A minibinder against a GntR-type helix-turn-helix protein

The target was an HTH gntR-type domain-containing protein: MLIRTDATSDVPLFAQIAASVRADAVARRLRPGDRLPSAREVASALGINLHTVLHAYQQLRDEGLVSMHRGRGAVVTAAADRLAELQPDIADIVARARERGLSRQALAALIHHTSEPEESP

The starting design was a 91-residue minibinder: QEFLLKFKLKLAQLLRSADPGEDAWDVLDKIIKVYYEFYDEVLEEHGGGDSEDARKELEALEEILMAFLELFMERHPEIADVVDGGADDDD

Here is the predicted structure of the unmutated complex.
């Protein structure tokens, strides 16, 4: 599993790390029960501070994508499969937006406008 | 120096006041949040992080944070397992 970041991005590094893990889960490169690398390995490989990696791992824990276990460290939960099930729908929406000439940024803006559908909690 | 002492005291209070049943991960989250609060204060005081004075203060904050994390990991092996790899890891 490879965590990818872009130091030139406006997105904070911890958010980029979390997004990379989510992307791997969606793509089924991370499966339930898989272990994330140690935080020190990630920090060393990316040349970043340990606390930045810990921040990202905490965010993933708070979202339920990762759980923490004595002996095994950070482990991917069943939520990864639920995220992966959304990928075909996401791919379809992206393709349809592309056909209509919408950029990814324009599509993201539309999603924000529809992020509050009238659904029961 | 008063600023850095205040940070040290706040971290020490977090480590001392943790309930025996409190999840170590929740305590870690509080530690990281306090660090970023002080980090943001440095940036506000110096108009960003580019000045030599700002860089020195940020480096001091990070050194203090790392020292406290080492102590915290000594007391909480589950945190150390995420940081350094668990007993089940092969080298």
């Amino acid at each position: 599993m490879l965590i990818r970041t872009d130091a030139t991005s406006d997105v904070p590094l911890f958010a980029q790390i979390a997004a990379s893990v989510r992307a791997d889960a969606v793509a089924r490169r991370l499966r339930p029960g898989d272990r994330l690398p140690s935080a020190r390995e990630v920090a060393s490989a990316l040349g970043i501070n340990l606390h930045t990696v810990l921040h990202a791992y905490q965010q993933l824990r708070d979202e339920g994508l990762v759980s923490m276990h004595r002996g095994r460290g950070a482990v991917v939960t069943a939520a990864a499969d639920r995220l992966a099930e959304l990928q075909p729908d996401i791919a379809d929406i992206v393709a349809r937006a592309r056909e209509r000439g919408l950029s990814r940024q324009a599509l993201a803006a539309l999603i924000h406008h529809t992020s509050e559908p009238e659904e029961s909690p | 120096q008063e600023f850095l002492l205040k940070f040290k005291l706040k971290l020490a209070q977090l480590l001392r006041s943790a309930d025996p049943g409190e999840d170590a991960w929740d305590v870690l989250d509080k530690i990281i949040k306090v660090y970023y609060e002080f980090y943001d204060e440095v940036l506000e005081e110096h108009g960003g992080g580019d000045s030599e004075d700002a860089r020195k203060e940020l480096e001091a904050l990070e050194e203090i944070l790392m020292a406290f994390l080492e102590l915290f990991m000594e007391r909480h092996p589950e945190i150390a397992d995420v940081v350094d790899g668990g007993a089940d890891d092969d080298d």

All structures and binding changes described here were predicted by computation, not observed in experiments.

The binder's second helix lay along the target helix bearing H51, L54, H55 and Q58. At one end, binder W25 rested on target R61 and M68, while binder D23 and D26 formed salt bridges with that arginine. The third helix met target N49, L50 and H51. From the fourth, V82 and V83 made backbone hydrogen bonds to target A39 and R40 and set their side chains against nonpolar surface. Each round modified the best design so far, called the parent.

Round 1. The binder was altered by M66->W/M73->Q/A87->L. Its predicted grip on the target was loosened. In the parent, M66 had rested on target L50, M73 had grazed target R40, and the A87 backbone had hydrogen-bonded to target G71. The variant could not be placed reliably. Tryptophan may have been too bulky beside L50, but the three effects could not be separated.

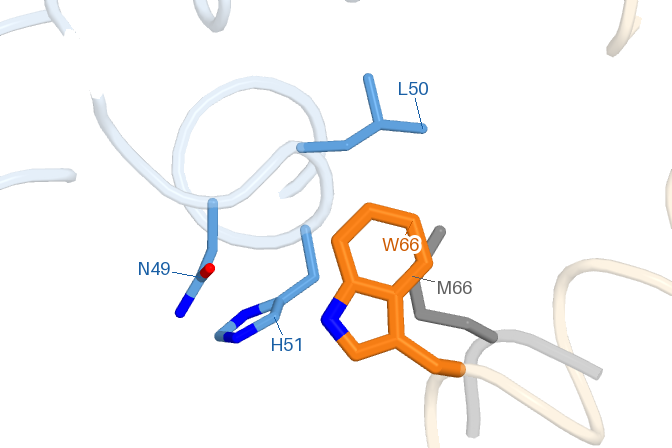
M66->W near target N49, L50 and H51, with the old side chain gray, the new one orange and target residues blue. Here and below, any dashes link polar atoms that lie close in one sampled model; the text counts only contacts that most of the models share.

Round 2. Bearing A87->L alone, the binder was predicted to bind with about the same strength, and the parent was kept. The backbone bond to target G71 disappeared, as did the salt bridge from binder D89 to target R35. These tail contacts seemed dispensable, which shifted suspicion for round 1 toward the methionine substitutions.

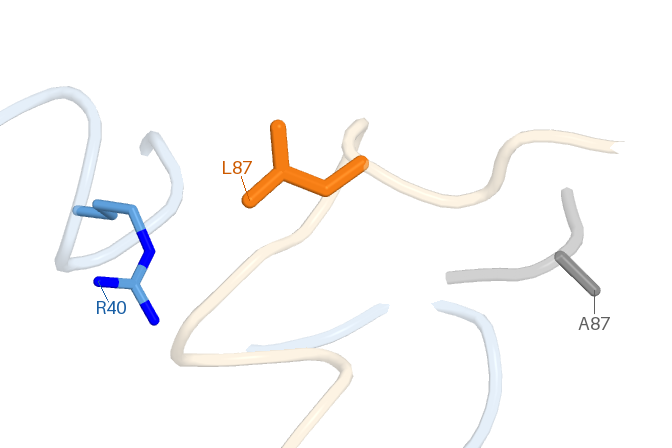
A87->L with target R40, the old binder laid onto the new pose.

Round 3. D84->E against the parent was roughly a tie in predicted binding, so aspartate stayed. Glutamate preserved the salt bridge with target R40 and also packed against it. The flexible arginine could apparently meet a carboxylate at either length.

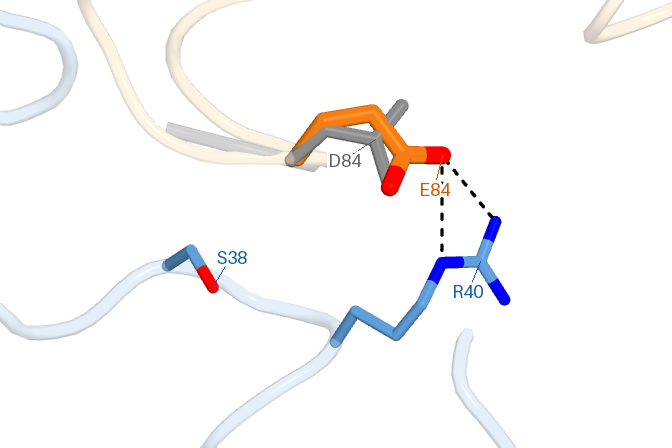
D84->E beside target S38 and R40.

Round 4. The binder was altered by W25->F. Its modelled grip tightened, and the variant became the parent. Phenylalanine still lay on target R61 and M68, though the hydrogen bond to the backbone at target Q58 was absent. Binder D81 gained packing on target G71, while binder V82 lost touch with target Y57 and A74. The smaller ring may have fitted better against the methionine and the arginine's aliphatic stem.

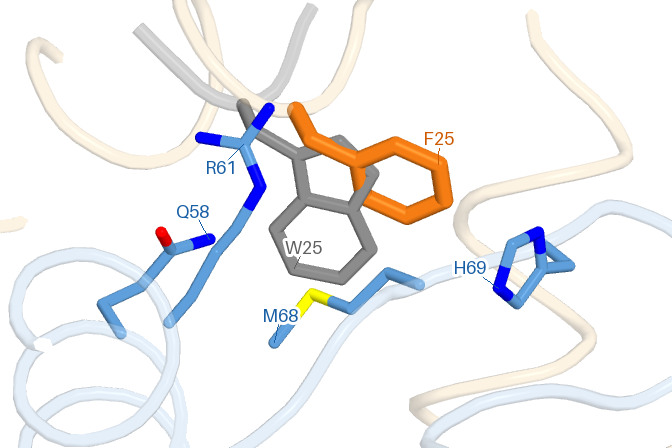
W25->F among target Q58, R61, M68 and H69.

Round 5. With L69->W/E78->D/D81->G, the binder was predicted to bind far less strongly, and the variant was dropped. L69 had only brushed target L54, E78 had formed a salt bridge with target R70, and D81 had hydrogen-bonded to the backbone of target G71. No dependable pose emerged. Added bulk, a shorter acid and a helix-weakening glycine were all plausible causes.

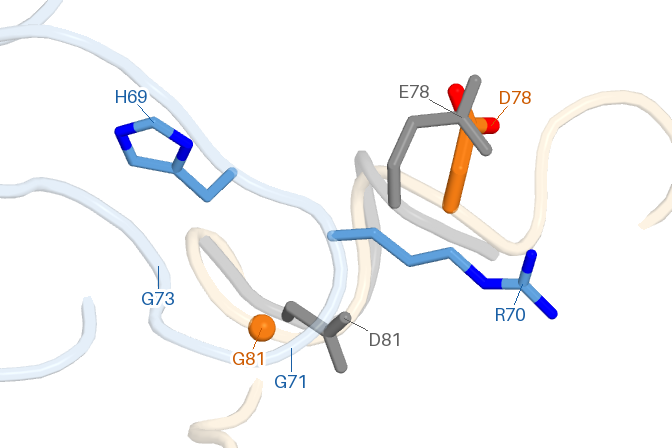
D81->G and E78->D near target H69, R70, G71 and G73.

Round 6. L69->I was about level with the parent in computed binding and was not adopted. Either isomer made only glancing contact with target L54, suggesting that branching mattered little there. Small shifts elsewhere, including lost packing of binder L28 on target Q58, had no evident net effect.

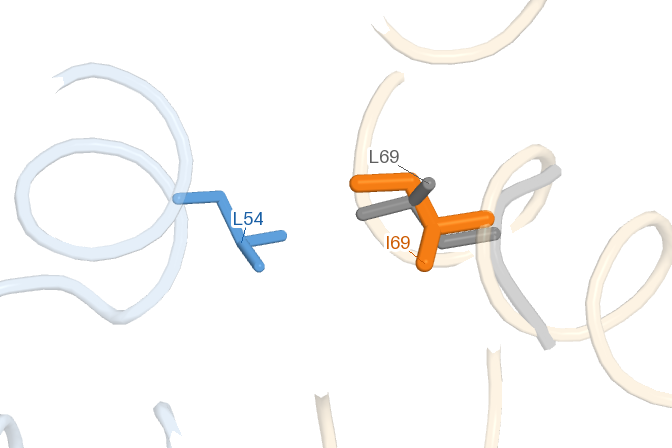
L69->I beside target L54.

Round 7. The binder was altered by F25->E/E78->D/V83->I. Its predicted grip was greatly loosened, no trustworthy pose was found, and the parent stood. Glutamate put a charge where a ring had covered target M68, and isoleucine enlarged a side chain already fitted against target L50 and L54. Aspartate again shortened the reach toward target R70. Any of these might have contributed.

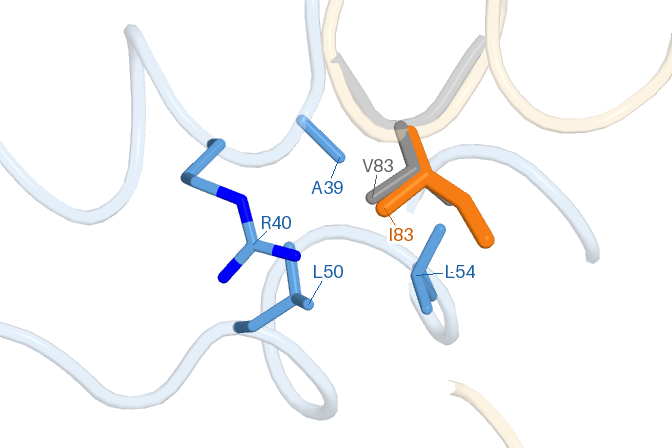
V83->I among target A39, R40, L50 and L54.

Round 8. Carrying F25->L/E62->D/D84->N, the binder was expected to bind less strongly and was set aside. Leucine still touched target R61 and M68. The new aspartate exchanged packing on target H51 for hydrogen bonds to target N49 and H51, and asparagine reduced the salt bridge with target R40 to a hydrogen bond. Loss of the flat aromatic face was one possible cost, but the contacts did not settle the cause.

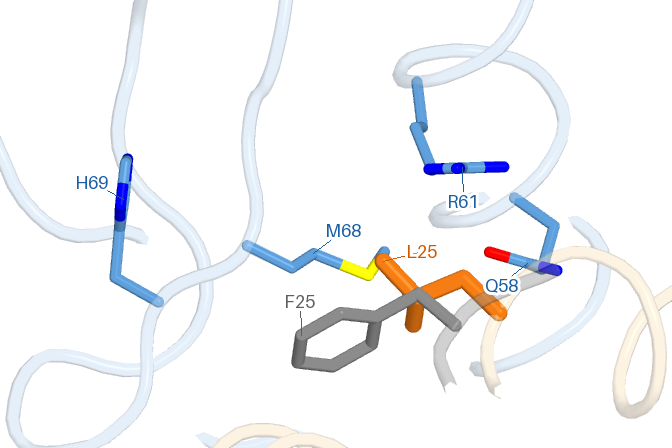
F25->L among target Q58, R61, M68 and H69.

Round 9. Between D81->L and the parent, the predicted advantage went to the parent. Leucine packed along target G71, R72 and G73 but could not reproduce aspartate's hydrogen bond to the G71 backbone. As this substitution came alone, it suggested that the exposed turn was better served by a polar partner than by wider nonpolar contact.

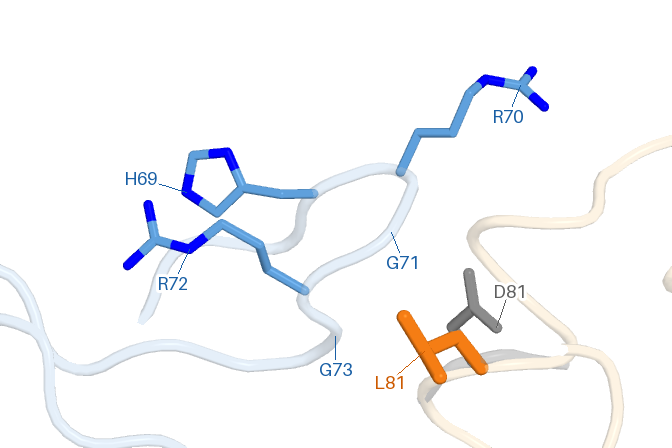
D81->L beside target H69, R70, G71, R72 and G73.

Round 10. The binder was altered by D26->N/Y36->Q/G85->A. Its computed grip slackened, and the parent remained. Asparagine gave up the salt bridge with target R61. Tyrosine had hydrogen-bonded to target H51 and leaned on target H55, whereas glutamine found no lasting partner. Alanine merely skimmed target R35 and S38. Either lost interaction could have accounted for the decline.

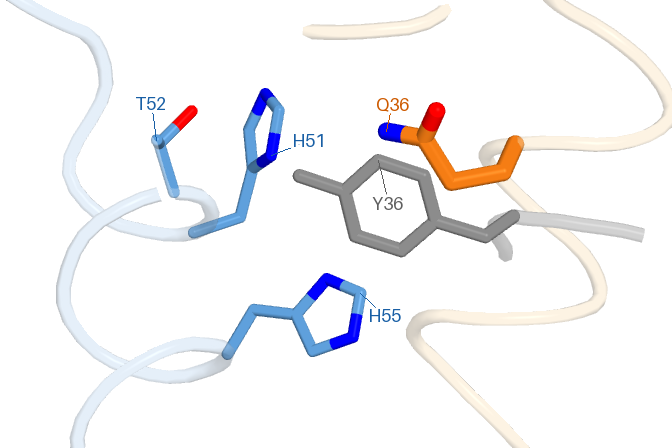
Y36->Q near target H51, T52 and H55.

Round 11. Bearing Y36->I/E70->L/A87->E, the binder had weaker predicted binding and was not retained. Isoleucine kept the packing on target H55 but had no hydroxyl for target H51. Binder position 70 made no persistent contact in either form, and E87 only grazed target G71. The tyrosine seemed the likeliest loss, although binder P77 also slipped off target R70.

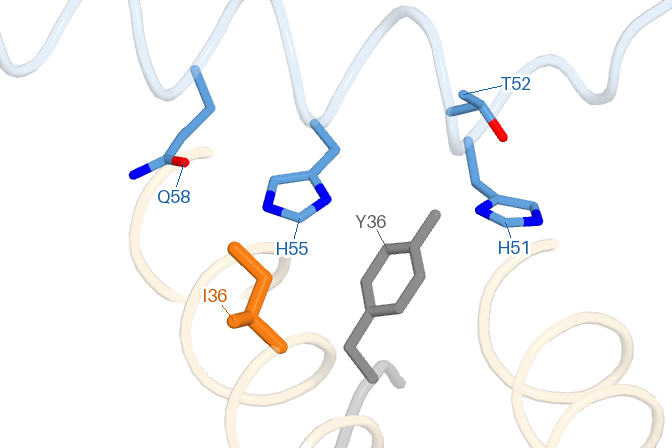
Y36->I near target H51, T52, H55 and Q58.

Round 12. L9->P/I32->L/D84->N held the advantage over the parent in predicted binding, and all three substitutions were carried forward. Position 9 had no regular contact with the target. L32 stayed on target L54 but left H55, and N84 again hydrogen-bonded to target R40. Binder E62 gained packing on target N49, while binder E78 lost its salt bridge. These contacts did not explain the gain, but they indicated that position 84 could do without a charge.

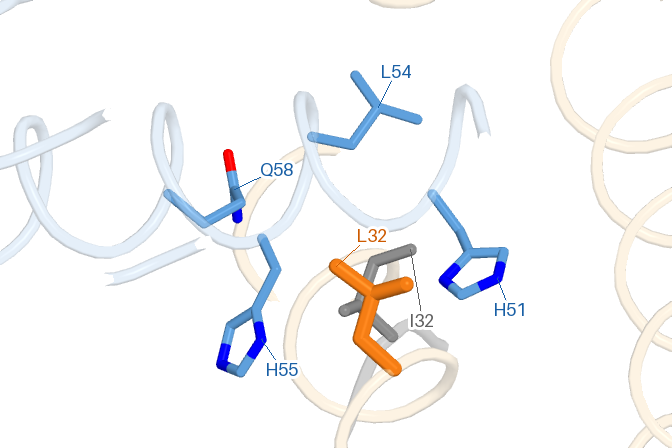
I32->L among target H51, L54, H55 and Q58.

Round 13. The binder was altered by E62->D. Its modelled grip stayed much as it was, and glutamate was kept. Glutamate had packed on and hydrogen-bonded to both target N49 and H51, whereas aspartate held only the bond to H51. A shorter acid evidently sufficed. Together with round 12, this pointed to F25->L as the probable liability in round 8, although the parents differed.

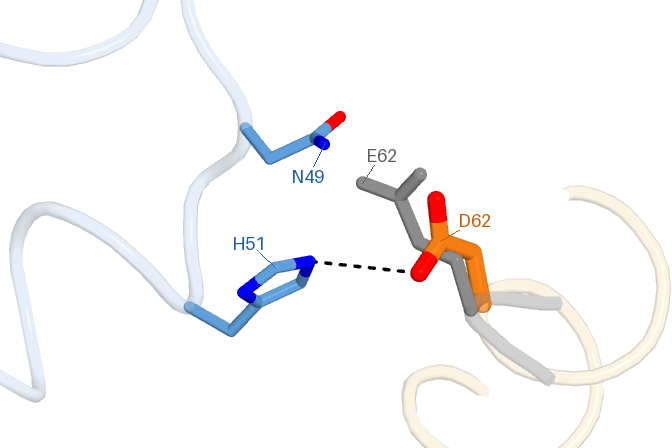
E62->D beside target N49 and H51.

Round 14. With L28->F/E62->K/G85->Y, the binder was predicted to bind much less strongly and was discarded. It had no reliable pose. Lysine replaced the hydrogen-bond acceptor facing target N49 and H51 with a positively charged donor. The two new rings may also have crowded the sites where L28 had rested on target Q58 and G85 had skirted target S38.

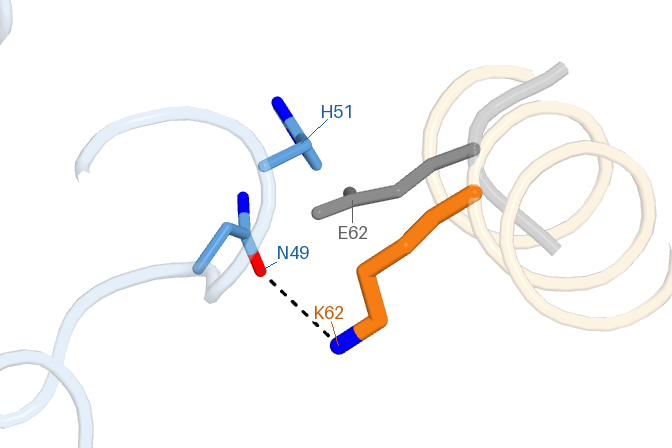
E62->K beside target N49 and H51.

Round 15. F25->M/Y36->Q/G85->H against the parent gave a large predicted advantage to the parent. Methionine preserved the contacts with target Q58, R61 and M68, and histidine added a hydrogen bond to the backbone of target G71. Glutamine again lost tyrosine's hold on target H51 and H55. Removing both aromatic rings may have been costly, but the contacts alone did not account for so steep a fall.

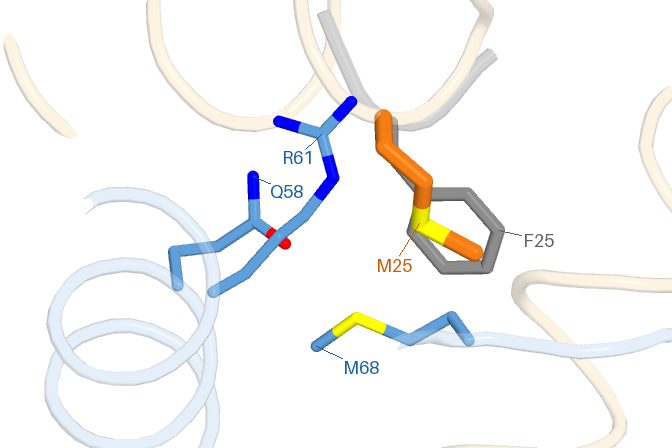
F25->M among target Q58, R61 and M68.

Round 16. The binder was altered by E63->R/L65->S/G86->V. Its predicted grip was tightened, and the variant became the parent. Position 63 stayed clear of the target. Serine kept leucine's contact with target H51 and added a hydrogen bond, while valine packed on target G71 and R72, a turn that glycine had hardly reached. Binder L32 and Y36 now packed on H51, though Y36 lost its earlier hydrogen bond there, and binder Y35 bonded to target N49. Both a better-seated histidine and the added loop contact may have helped.

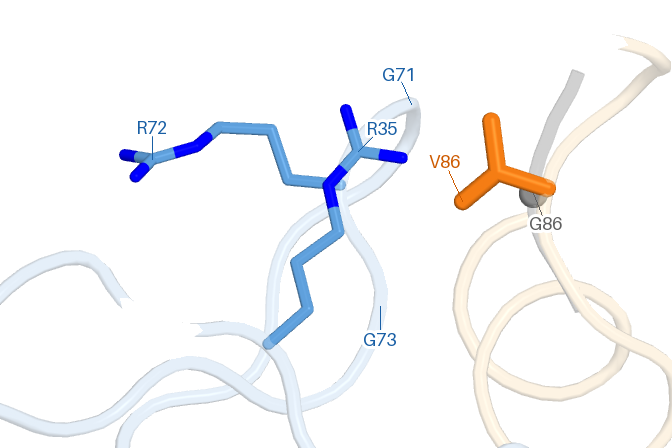
G86->V near target R35, G71, R72 and G73.

Round 17. Bearing D29->L/M73->I/V83->E, the binder was predicted to bind far less strongly, and the parent was retained. No credible pose remained. Leucine removed a like-charge pairing with target D62, and isoleucine replaced a methionine only lightly touching target R40. Glutamate put a charge where valine had nestled against target L50 and L54, probably the most damaging change, though it was not isolated.

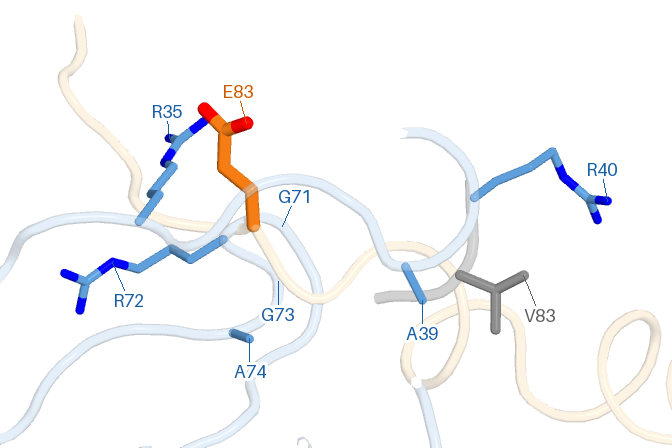
V83->E near target R35, A39, R40 and G71 to A74, the variant laid onto the earlier design's pose.

The best design came from round 16 and combined L9->P/W25->F/I32->L/E63->R/L65->S/D84->N/G86->V. Its interface was modelled with confidence, and its predicted binding was far better than at the start.

Its sequence was: QEFLLKFKPKLAQLLRSADPGEDAFDVLDKILKVYYEFYDEVLEEHGGGDSEDARKELEALERISMAFLELFMERHPEIADVVNGVADDDD

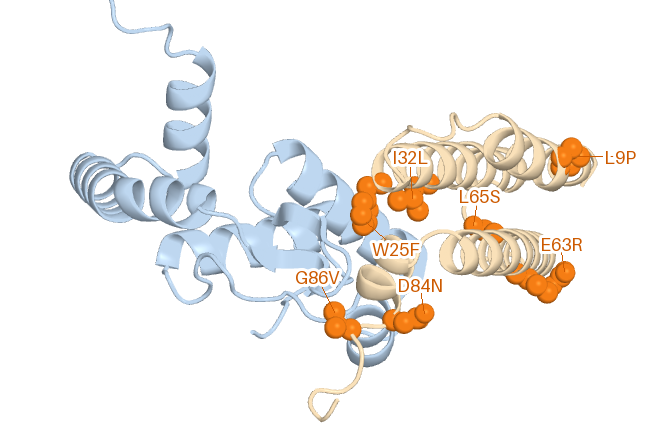
The final complex, with the target pale blue, the binder pale orange and side chains differing from the start as orange spheres.

The predictions favored a binder with compact nonpolar anchors bordered by polar contacts. The clearest preference was for phenylalanine over tryptophan at binder position 25, against target R61 and M68, with binder D23 and D26 pairing with the arginine. Binder L32, M66 and V83 covered target L50 and L54, while V82 and V83 supplied backbone bonds to target A39 and R40. Around target N49 and H51, the favored arrangement was tyrosines at binder positions 35 and 36, either acid at 62 and serine at 65. The target's turn from R70 to R72 was best met by binder D81, with valine at 86. Binder position 84 accepted an acid or an amide facing target R40.

The predictions disfavored leucine in place of binder D81. Less certainly, since these substitutions came only in combination, they argued against losing the rings at binder positions 25 and 36, adding bulk at 66, enlarging or charging V83, placing lysine at 62, shortening E78, and replacing M73 or G85.